# Reading an antibody interface, one mutant at a time

What are the two molecules? The target is an SH3b domain-containing protein from Phreatobacter, and the sequence shown may be only one of its domains. The binder is an antibody Fv, a heavy-chain variable domain (H:) paired with a light-chain one (L:).

Target: MTRLPSHARRTALAAAVCALMGAASPAHAINAVCEVLPTSDGFAALRAGPSTDARLIARMKTGHSVHLRARNQGEVIRSGPWTQVIYWPNGELYIPSQPEFRTGQIGWVAQRLIGDCG

Starting design: VH: QVQLKESGPGLVAPSQSLSITCTVSGFSITKSVLSWIRQPPGKGLEWLGVIVGKIRVYYNSAFLSRLSISKDNSKSQVFLKMNSLQTDDTAIYYCVRQQGSGRGVWGAGTTVTVSS VL: DVLMTQTPLSLPVSLGDQASISCRSSQSLLLGDGNNYLEWYLQKPGQSPQLLIYKGSNRASGVPDRFSGSGSGTDFTLKINRVEAEDLGLYYCFQTLHLPWTFGGGTKLEIK

The predicted pose of the binder on its target:
């Protein structure tokens, strides 16, 4: 069960903060499909957090597809130079209509290691 | 920039086959989700089918027996073939790029008239 | 197949009015990721459909803020504050969760 902040004060502050924060995100970036770019090792690390020290989830081979993960309001989930993606083993691409979509691994990748988004 | 351009025959006789080519630029079709959608004159939109990623195709069941969607990655082209055309297949035919979440960018469409 | 029911079929307005269009689906469009896979399109006369709203409530790039989408699951609403002449045309909802993907029947927004 989700906890809500106290109604009078937090509602006013949340409304102001949401208005300021909501102006920046490009809507076309949500749910974009990108490609793992060439690296010297042939892969990009998928990590449990937005840090090179975070646990390695998968080694994503060059050319594999990743799906940019976004919040419900469409903002791509980022932390500094890191973006959150969904990755399927062997670089498969699934759409929400397919049950395999739910088997995707959610993690963080250095933004410079993915591109050719569309 | 993302662009999609449909190219079709214009006028087709009944019982013949329709072939439409969608030529794309500004994105890779191998990691894209592309739909064919049509609109008969004065009527609503009808989703025909989708090609997902490498080779997976899903069709609207009303068209399944006479519809084929394919692509040529080297030419950045997606194809629609429809057999056994009748006059009620007269429509504007669109190709539409969708992300896996359905955010569509539409071509301008190509009009196909089925008439003797 | 998921049935998408739009109401009304025709919506006559005066310029400056608020307009509201309903779309109801026969199955939930909410996935476990918290997203509703529901889009709204406007087709102006002689043009291709253009995206207004995606994932139920997100405005597409370049869409004026007088357009808003709301709802979740099976019931969705497109609202237009202060209708302008450029807003007239055919509105469609479209679901992309369940194959085959399906459109609503359309709503014509027109001047009284």
């Amino acid at each position: 069960m989700t906890r809500l902040p106290s109604h009078a004060r937090r509602t006013a502050l949340a409304a102001a903060v949401c208005a300021l924060m909501g102006a920046a995100s490009p809507a076309h970036a949500i749910n974009a499909v990108c490609e793992v770019l060439p690296t010297s090792d042939g892969f990009a690390a998928l990590r449990a957090g937005p840090s090179t020290d975070a646990r390695l989830i998968a080694r994503m081979k060059t050319g594999h597809s990743v799906h940019l993960r976004a919040r419900n309001q469409g903002e791509v989930i980022r932390s500094g130079p890191w973006t959150q993606v969904i990755y399927w083993p062997n670089g498969e691409l699934y759409i929400p209509s397919q049950p395999e979509f739910r088997t995707g691994q959610i993690g963080w990748v250095a933004q410079r290691l993915i591109g050719d988004c569309g | 920039q993302v662009q999609l351009k449909e190219s079709g025959p214009g006028l087709v006789a009944p019982s013949q086959s329709l072939s439409i080519t969608c030529t794309v630029s500004g994105f890779s079709i191998t990691k894209s989700v592309l739909s064919w959608i049509r609109q008969p004159p004065g009527k609503g939109l009808e989703w025909l089918g989708v090609i997902v990623g490498k080779i997976r195709v899903y069709y609207n069941s009303a068209f399944l027996s006479r519809l084929s969607i394919s692509k040529d990655n080297s030419k950045s082209q997606v194809f629609l073939k429809m057999n056994s055309l009748q006059t009620d297949d007269t429509a504007i035919y669109y190709c539409v790029r969708q992300q896996g979440s359905g955010r569509g960018v539409w071509g301008a469409g190509t009009t196909v008239t089925v008439s003797s | 197949d998921v049935l998408m029911t739009q109401t009304p079929l025709s919506l006559p307005v005066s310029l400056g009015d608020q307009a509201s269009i309903s779309c109801r689906s026969s199955q939930s469009l909410l996935l476990g990721d918290g997203n509703n896979y529901l889009e709204w399109y406007l087709q102006k006369p002689g043009q291709s459909p253009q995206l207004l709203i995606y994932k139920g409530s997100n405005r597409a790039s370049g869409v004026p803020d007088r357009f808003s989408g709301s709802g979740s699951g099976t019931d969705f609403t497109l609202k237009i504050n202060r209708v302008e002449a450029e807003d007239l045309g055919l509105y469609y909802c479209f679901q992309t969760l369940h194959l085959p993907w399906t459109f609503g029947g359309g709503t014509k927004l027109e001047i009284k």

How are residues named? Numbers run sequentially along each chain, not by an antibody scheme. Binder residues carry H: or L:, and target residues carry no prefix.

Where does the starting design sit? H:K31 pairs with the acidic D116, and H:R56 pairs with E92. H:V33 and H:V52 cover I95, while H:R103 and L:Y54 meet I30. Much of the light chain gathers around P96 and S97.

How far can the outcomes be trusted? All structures and effects here are computed: each effect is a structure prediction model's judgement of the interface, and no experiment has confirmed any of them.

## 1. H:S28Y, H:V52G and L:Y54R

What happens when CDR-H1 gains a tyrosine at 28, CDR-H2 loses its valine at 52, and the light-chain framework swaps Y54 for arginine? Predicted binding is far weaker, so the baseline stays. The model finds no pose it trusts, which leaves the new contacts unknown. Before, H:V52 covers I95, L:Y54 rests against I30, and H:S28 only grazes D116. Glycine has no side chain to cover I95, which may contribute, but the three mutations cannot be separated.

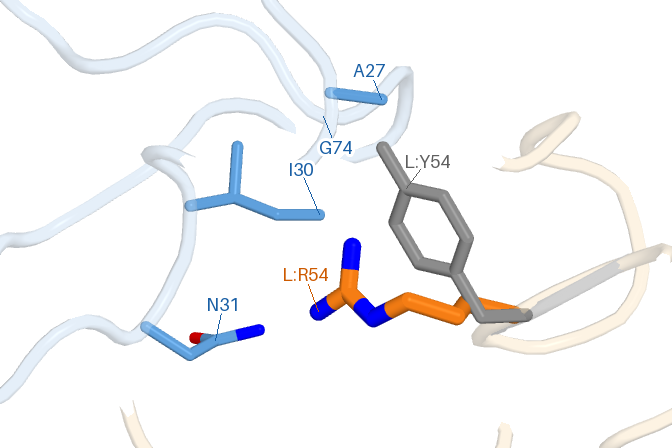
Close-up of L:Y54R laid onto the earlier pose, with the old side chain gray, the new one orange, and target A27, I30, N31 and G74 blue. Throughout, dashed lines are the polar contacts of just the one model drawn; the text counts only contacts that most of the models share.

## 2. H:S101D and L:L97N

Can CDR-H3 take an aspartate at 101 while CDR-L3 takes an asparagine at 97? This mutant is expected to hurt binding badly, and the baseline is kept. H:S101 has no lasting target contact to lose. L:L97 has more at stake: its side chain lies against P96 and its backbone hydrogen-bonds to S97. Polar asparagine probably suits the nonpolar P96 less well, though with no reliable pose this remains an inference.

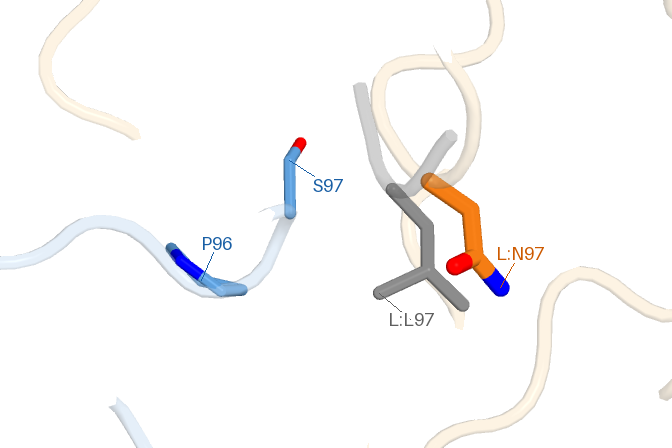
Close-up of L:L97N laid onto the earlier pose, with target P96 and S97.

## 3. H:G53N and L:W101F

What if H:G53 in CDR-H2 becomes asparagine and L:W101 in CDR-L3 becomes phenylalanine? Predicted affinity is much lower, and the baseline does not change. H:G53 makes only marginal contact with L93. L:W101 does two jobs, covering I95 and hydrogen-bonding to S97. Phenylalanine is still aromatic but has no polar group, so losing that hydrogen bond may be part of the cost. The model offers no dependable pose to check this.

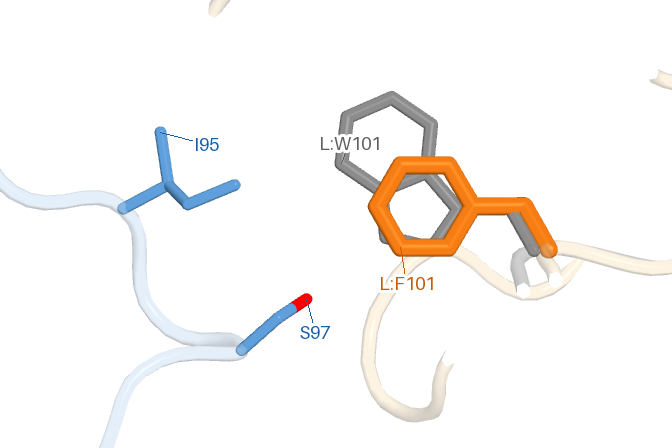
Close-up of L:W101F laid onto the earlier pose, with target I95 and S97.

## 4. L:L31I and L:L99N

Does the light chain accept isoleucine at 31 in CDR-L1 together with asparagine at 99 in CDR-L3? The mutant is predicted to diminish binding severely, so the baseline remains. In the baseline, L:L31 nestles against P96 and F101, and L:L99 lies against S97. Isoleucine is as nonpolar as leucine, which makes the polar asparagine the larger chemical change. That hints at position 99, but the pair was not split and the pose is unresolved.

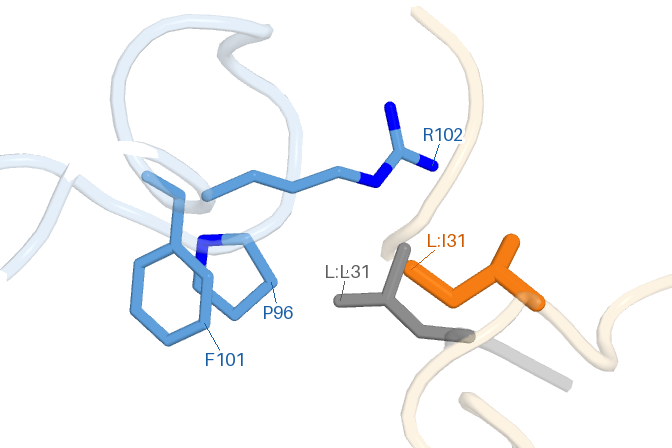
Close-up of L:L31I laid onto the earlier pose, with target P96, F101 and R102.

## 5. H:R56M and L:H98S

What follows from replacing H:R56 in CDR-H2 with methionine and L:H98 in CDR-L3 with serine? Predicted binding drops sharply, and the baseline holds. H:R56 forms a salt bridge with E92, hydrogen-bonds to the backbone of L93 and lies along Y94. L:H98 has only a fleeting contact with S97. Methionine carries no charge to answer E92, a likely reason for the loss, although the new placement is too uncertain to confirm it.

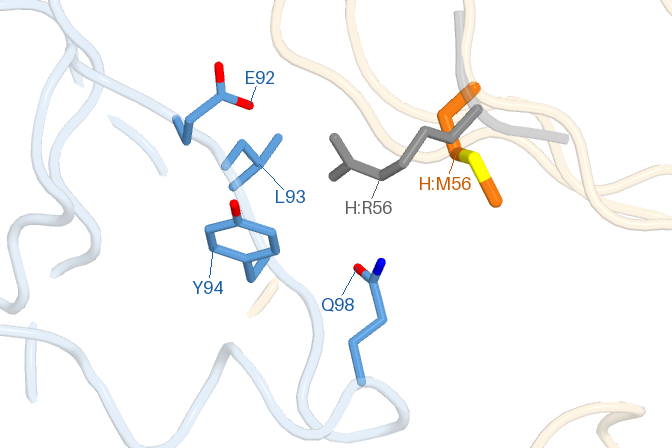
Close-up of H:R56M laid onto the earlier pose, with target E92, L93, Y94 and Q98.

## 6. H:R103I, L:Y54L and L:L97E

How does the interface respond to isoleucine at H:103 in CDR-H3, leucine at L:54 and glutamate at L:97? It is expected to lose a great deal of affinity, and the baseline carries on. H:R103 hydrogen-bonds to the backbone of I30 and also covers that residue, alongside L:Y54. L:L97 sits on P96. Glutamate places a charge where a nonpolar side chain had been, a plausible problem, but the model gives no firm pose and three mutations share the result.

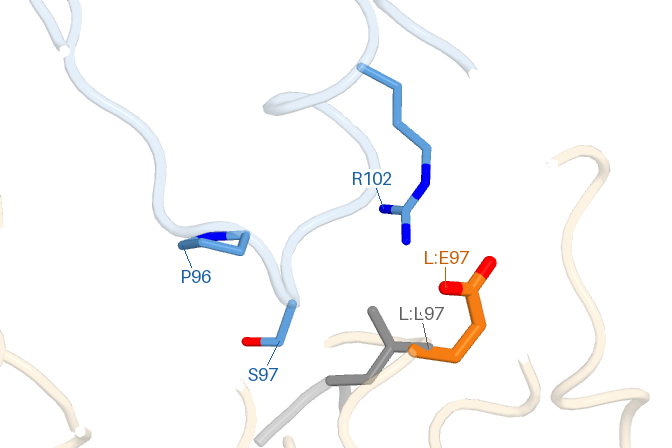
Close-up of L:L97E, with target P96, S97 and R102.

## 7. H:Y58W, L:Y54N and L:H98D

Would tryptophan at H:58 in CDR-H2, asparagine at L:54 and aspartate at L:98 improve the fit? Predicted binding is weaker, plainly but less drastically than in a collapse, and the baseline is retained. H:Y58 both touches and hydrogen-bonds to Q98, L:Y54 covers I30, and L:H98 hardly meets S97. Asparagine gives up the aromatic ring facing I30, which may matter. No clear pose emerges, so the contacts do not settle the cause.

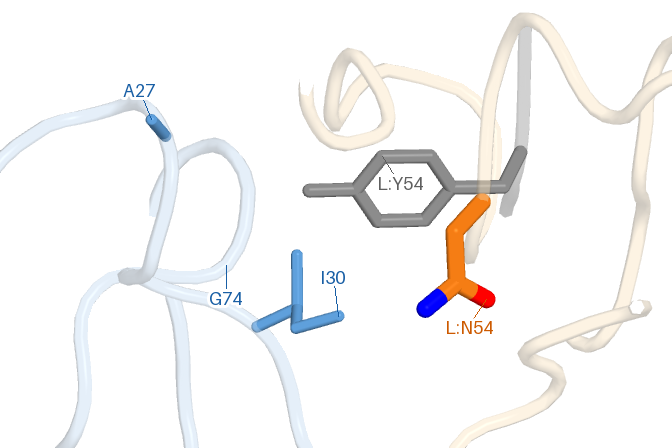
Close-up of L:Y54N, with target A27, I30 and G74.

## 8. H:R103F, L:T96I and L:L99F

What do phenylalanine at H:103, isoleucine at L:96 and phenylalanine at L:99 do together? Predicted affinity is essentially unchanged, so the baseline is not replaced. The pose shifts: H:F103 has no lasting contact, where H:R103 had met I30, and L:L31 leaves F101. In return, H:K31 gains a hydrogen bond to the backbone of G63. L:I96 keeps its backbone hydrogen bond to S97, and L:F99 still lies against S97. These gains and losses may roughly cancel.

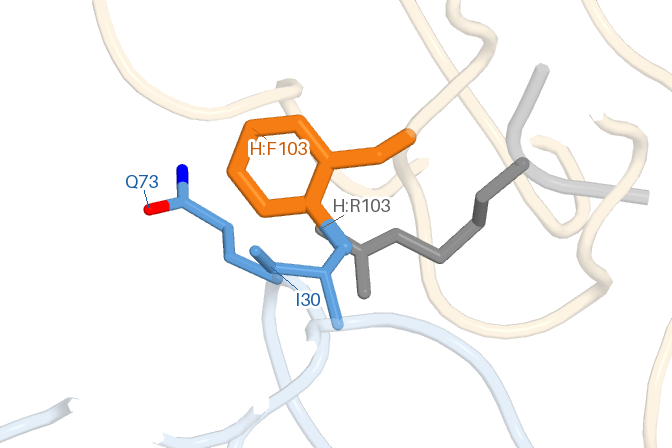
Close-up of H:R103F, the old binder laid onto the new pose, with target I30 and Q73.

## 9. H:R56H, L:L97Q and L:W101Y

Can histidine stand in for H:R56 while L:97 becomes glutamine and L:101 becomes tyrosine? The combination is predicted to reduce affinity greatly, and the baseline survives. At stake are the salt bridge from H:R56 to E92, the packing of L:L97 on P96, and L:W101's contacts with I95 and S97. Histidine is shorter than arginine and usually mostly uncharged, so it may answer E92 poorly. With no credible pose, the blame cannot be divided.

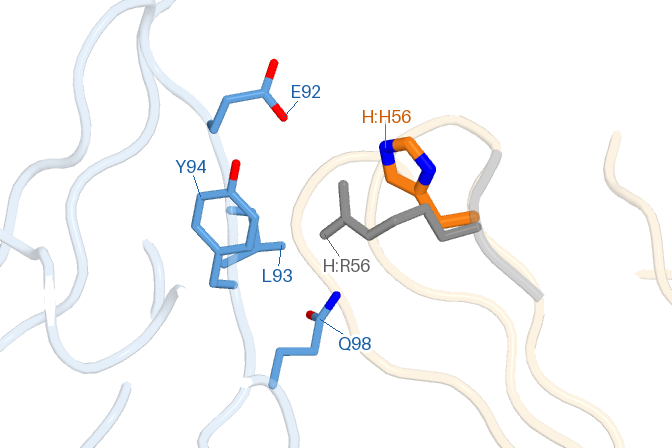
Close-up of H:R56H laid onto the earlier pose, with target E92, L93, Y94 and Q98.

## 10. H:V52W, L:G34S and L:Y37W

Is there room for tryptophan at H:52 and at L:37 in CDR-L1, with serine at L:34 nearby? The mutant is expected to bind far less well, and the baseline stands. H:V52 covers I95, L:Y37 covers P96, and L:G34 just brushes N72. Tryptophan is much bulkier than valine, so crowding near I95 is one possibility. The prediction does not resolve a pose that could show it.

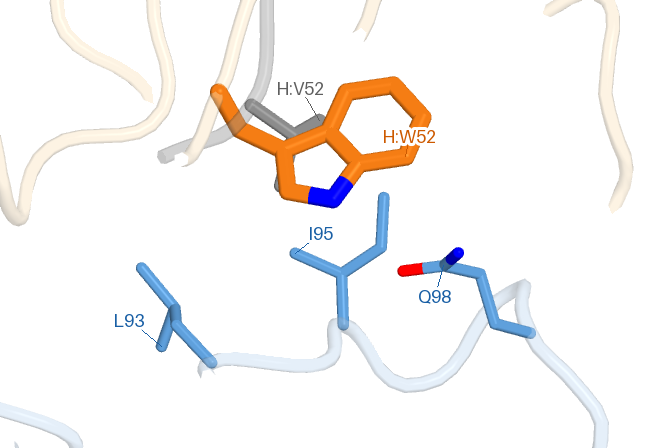
Close-up of H:V52W laid onto the earlier pose, with target L93, I95 and Q98.

## 11. L:L97Y and L:L99N

What if CDR-L3 carries tyrosine at 97 and asparagine at 99? Predicted binding is much weaker, leaving the baseline in place. L:L97 contacts P96 and L:L99 contacts S97. Tyrosine is larger than leucine and adds a hydroxyl, while asparagine is more polar, so either could disturb this patch. The pose is again unreliable, and neither mutation is isolated.

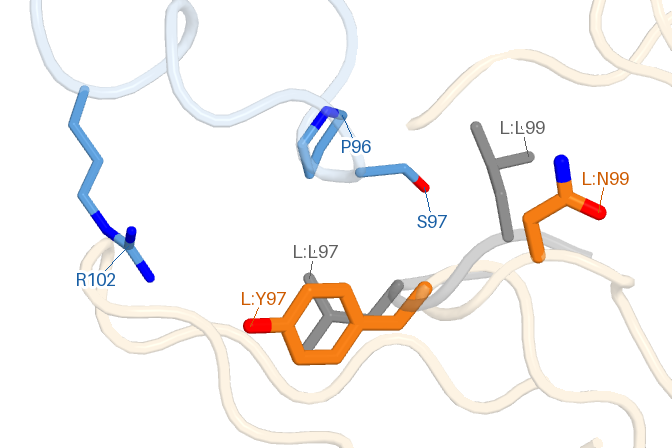
Close-up of L:L97Y and L:L99N laid onto the earlier pose, with target P96, S97 and R102.

## 12. H:K31R and L:T96I

How does exchanging lysine for arginine at H:31 in CDR-H1, with isoleucine at L:96, affect the complex? Predicted binding is stronger, and this mutant becomes the baseline. H:K31 had a salt bridge with D116 alone. H:R31 keeps it, adds another with E35, and also reaches S65. L:I96 preserves the backbone hydrogen bond to S97. A second acidic partner for the positive charge is a reasonable explanation, though the two mutations came together.

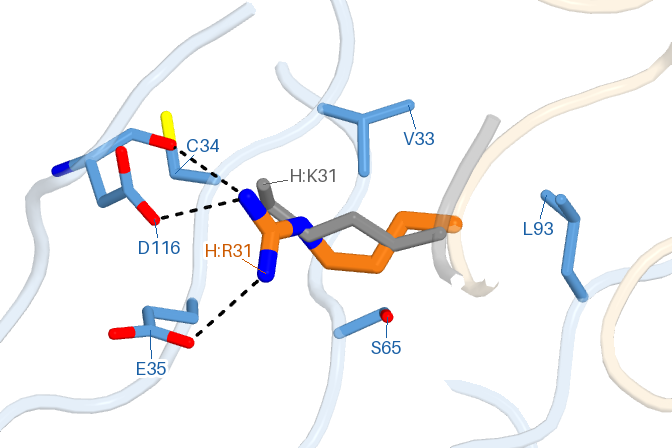
Close-up of H:K31R, with target V33, C34, E35, S65, L93 and D116.

## 13. H:G100F and H:R103N

What do phenylalanine at H:100 and asparagine at H:103 do to CDR-H3? They are predicted to boost binding by a large margin, and both join the baseline. Neither original residue had a steady target contact in that baseline. Now H:F100 covers I95 and P96, and H:N103 meets I30. The pose shifts too: H:R97 trades the backbone of G118 for that of I30, H:Y58 gains I95, and H:V52 loses L93. New aromatic cover over nonpolar residues likely helps, but the pair shares the credit.

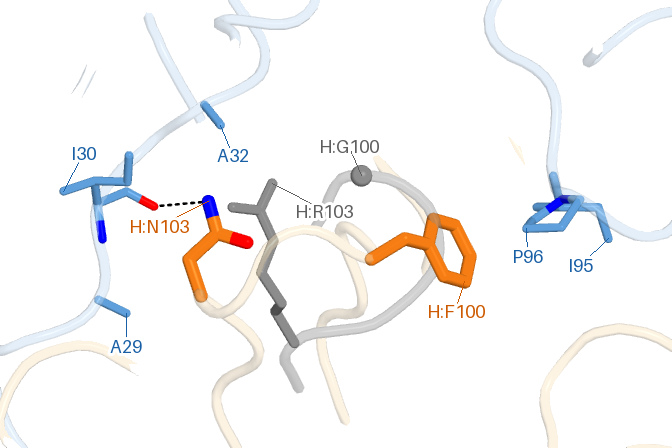
Close-up of H:R103N and H:G100F, the old binder laid onto the new pose, with target A29, I30, A32, I95 and P96.

## 14. H:R31N, L:L99F and L:W101E

Starting from that mutant, what happens when H:31 becomes asparagine, L:99 phenylalanine and L:101 glutamate? Predicted affinity is higher, so all three mutations enter the baseline. H:N31 gives up the salt bridges to E35 and D116 but hydrogen-bonds to E35 and S65. H:K54 now forms a salt bridge with E35, which may offset the lost charge. L:E101 keeps a hydrogen bond to S97 but loses I95, and L:F99 has a lighter touch on S97. H:Q99 also lets go of A32.

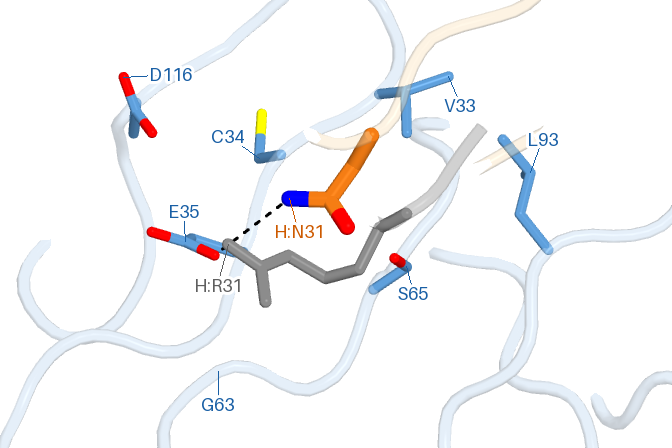
Close-up of H:R31N, with target V33, C34, E35, G63, S65, L93 and D116.

## 15. H:S101G, L:R59K and L:L97G

Can H:101 and L:97 become glycine while L:59 in CDR-L2 becomes lysine? This is expected to hurt binding greatly, and the baseline is untouched. L:G97 has only faint contact with P96, S97 and R102, where leucine had covered P96. Elsewhere, H:N31 loses its hydrogen bond to S65, and H:R56 loses its bond to the backbone of L93. Removing the leucine side chain probably contributes, while H:S101 and L:R59 had little contact to lose.

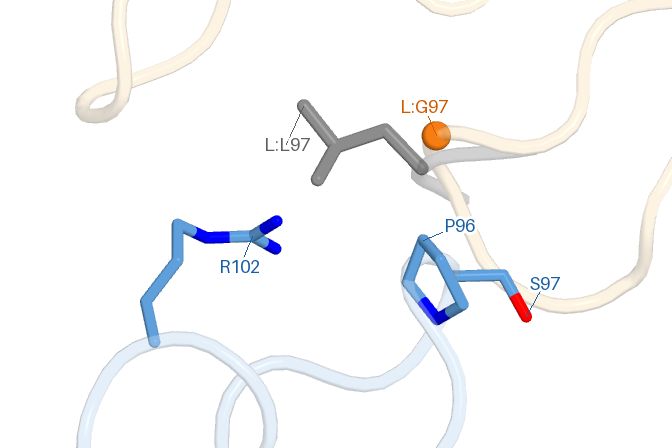
Close-up of L:L97G, with target P96, S97 and R102.

## The best design

Which design leads? It is the mutant from section 14, predicted to bind far more strongly than the start. It carries H:K31N, H:G100F, H:R103N, L:T96I, L:L99F and L:W101E.

Final design: VH: QVQLKESGPGLVAPSQSLSITCTVSGFSITNSVLSWIRQPPGKGLEWLGVIVGKIRVYYNSAFLSRLSISKDNSKSQVFLKMNSLQTDDTAIYYCVRQQFSGNGVWGAGTTVTVSS VL: DVLMTQTPLSLPVSLGDQASISCRSSQSLLLGDGNNYLEWYLQKPGQSPQLLIYKGSNRASGVPDRFSGSGSGTDFTLKINRVEAEDLGLYYCFQILHFPETFGGGTKLEIK

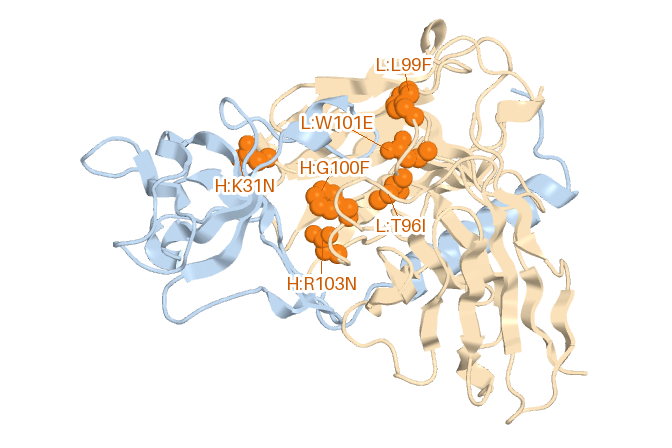
The whole final complex, target pale blue and binder pale orange, with side chains that differ from the start as orange spheres.

## What this target wants from a binder

Which positions carry the interface? The predictions favor keeping arginine at H:56, facing E92, L93 and Y94; methionine and histidine both appear only in much weaker mutants. They also favor leucine at L:97 against P96, since asparagine, glutamate, glutamine, tyrosine and glycine all accompany large losses. No trial isolates either position.

What suits the rest? Near E35, S65 and D116, H:31 does well with a polar side chain, charged or not, and H:K54 can supply positive charge. Over I95 and P96, an aromatic at H:100 looks favorable. H:103 accepts asparagine beside I30. At L:101, a side chain that hydrogen-bonds to S97 seems useful, as glutamate shows, yet tyrosine there shared in a loss. L:96 tolerates isoleucine, and L:99 tolerates phenylalanine.

What is best avoided? The predictions speak against glycine or tryptophan at H:52, where valine covers I95, against asparagine at L:99, and against replacing L:Y54. Each of these warnings comes from mutants with several mutations, so each is a lead to test, not a rule.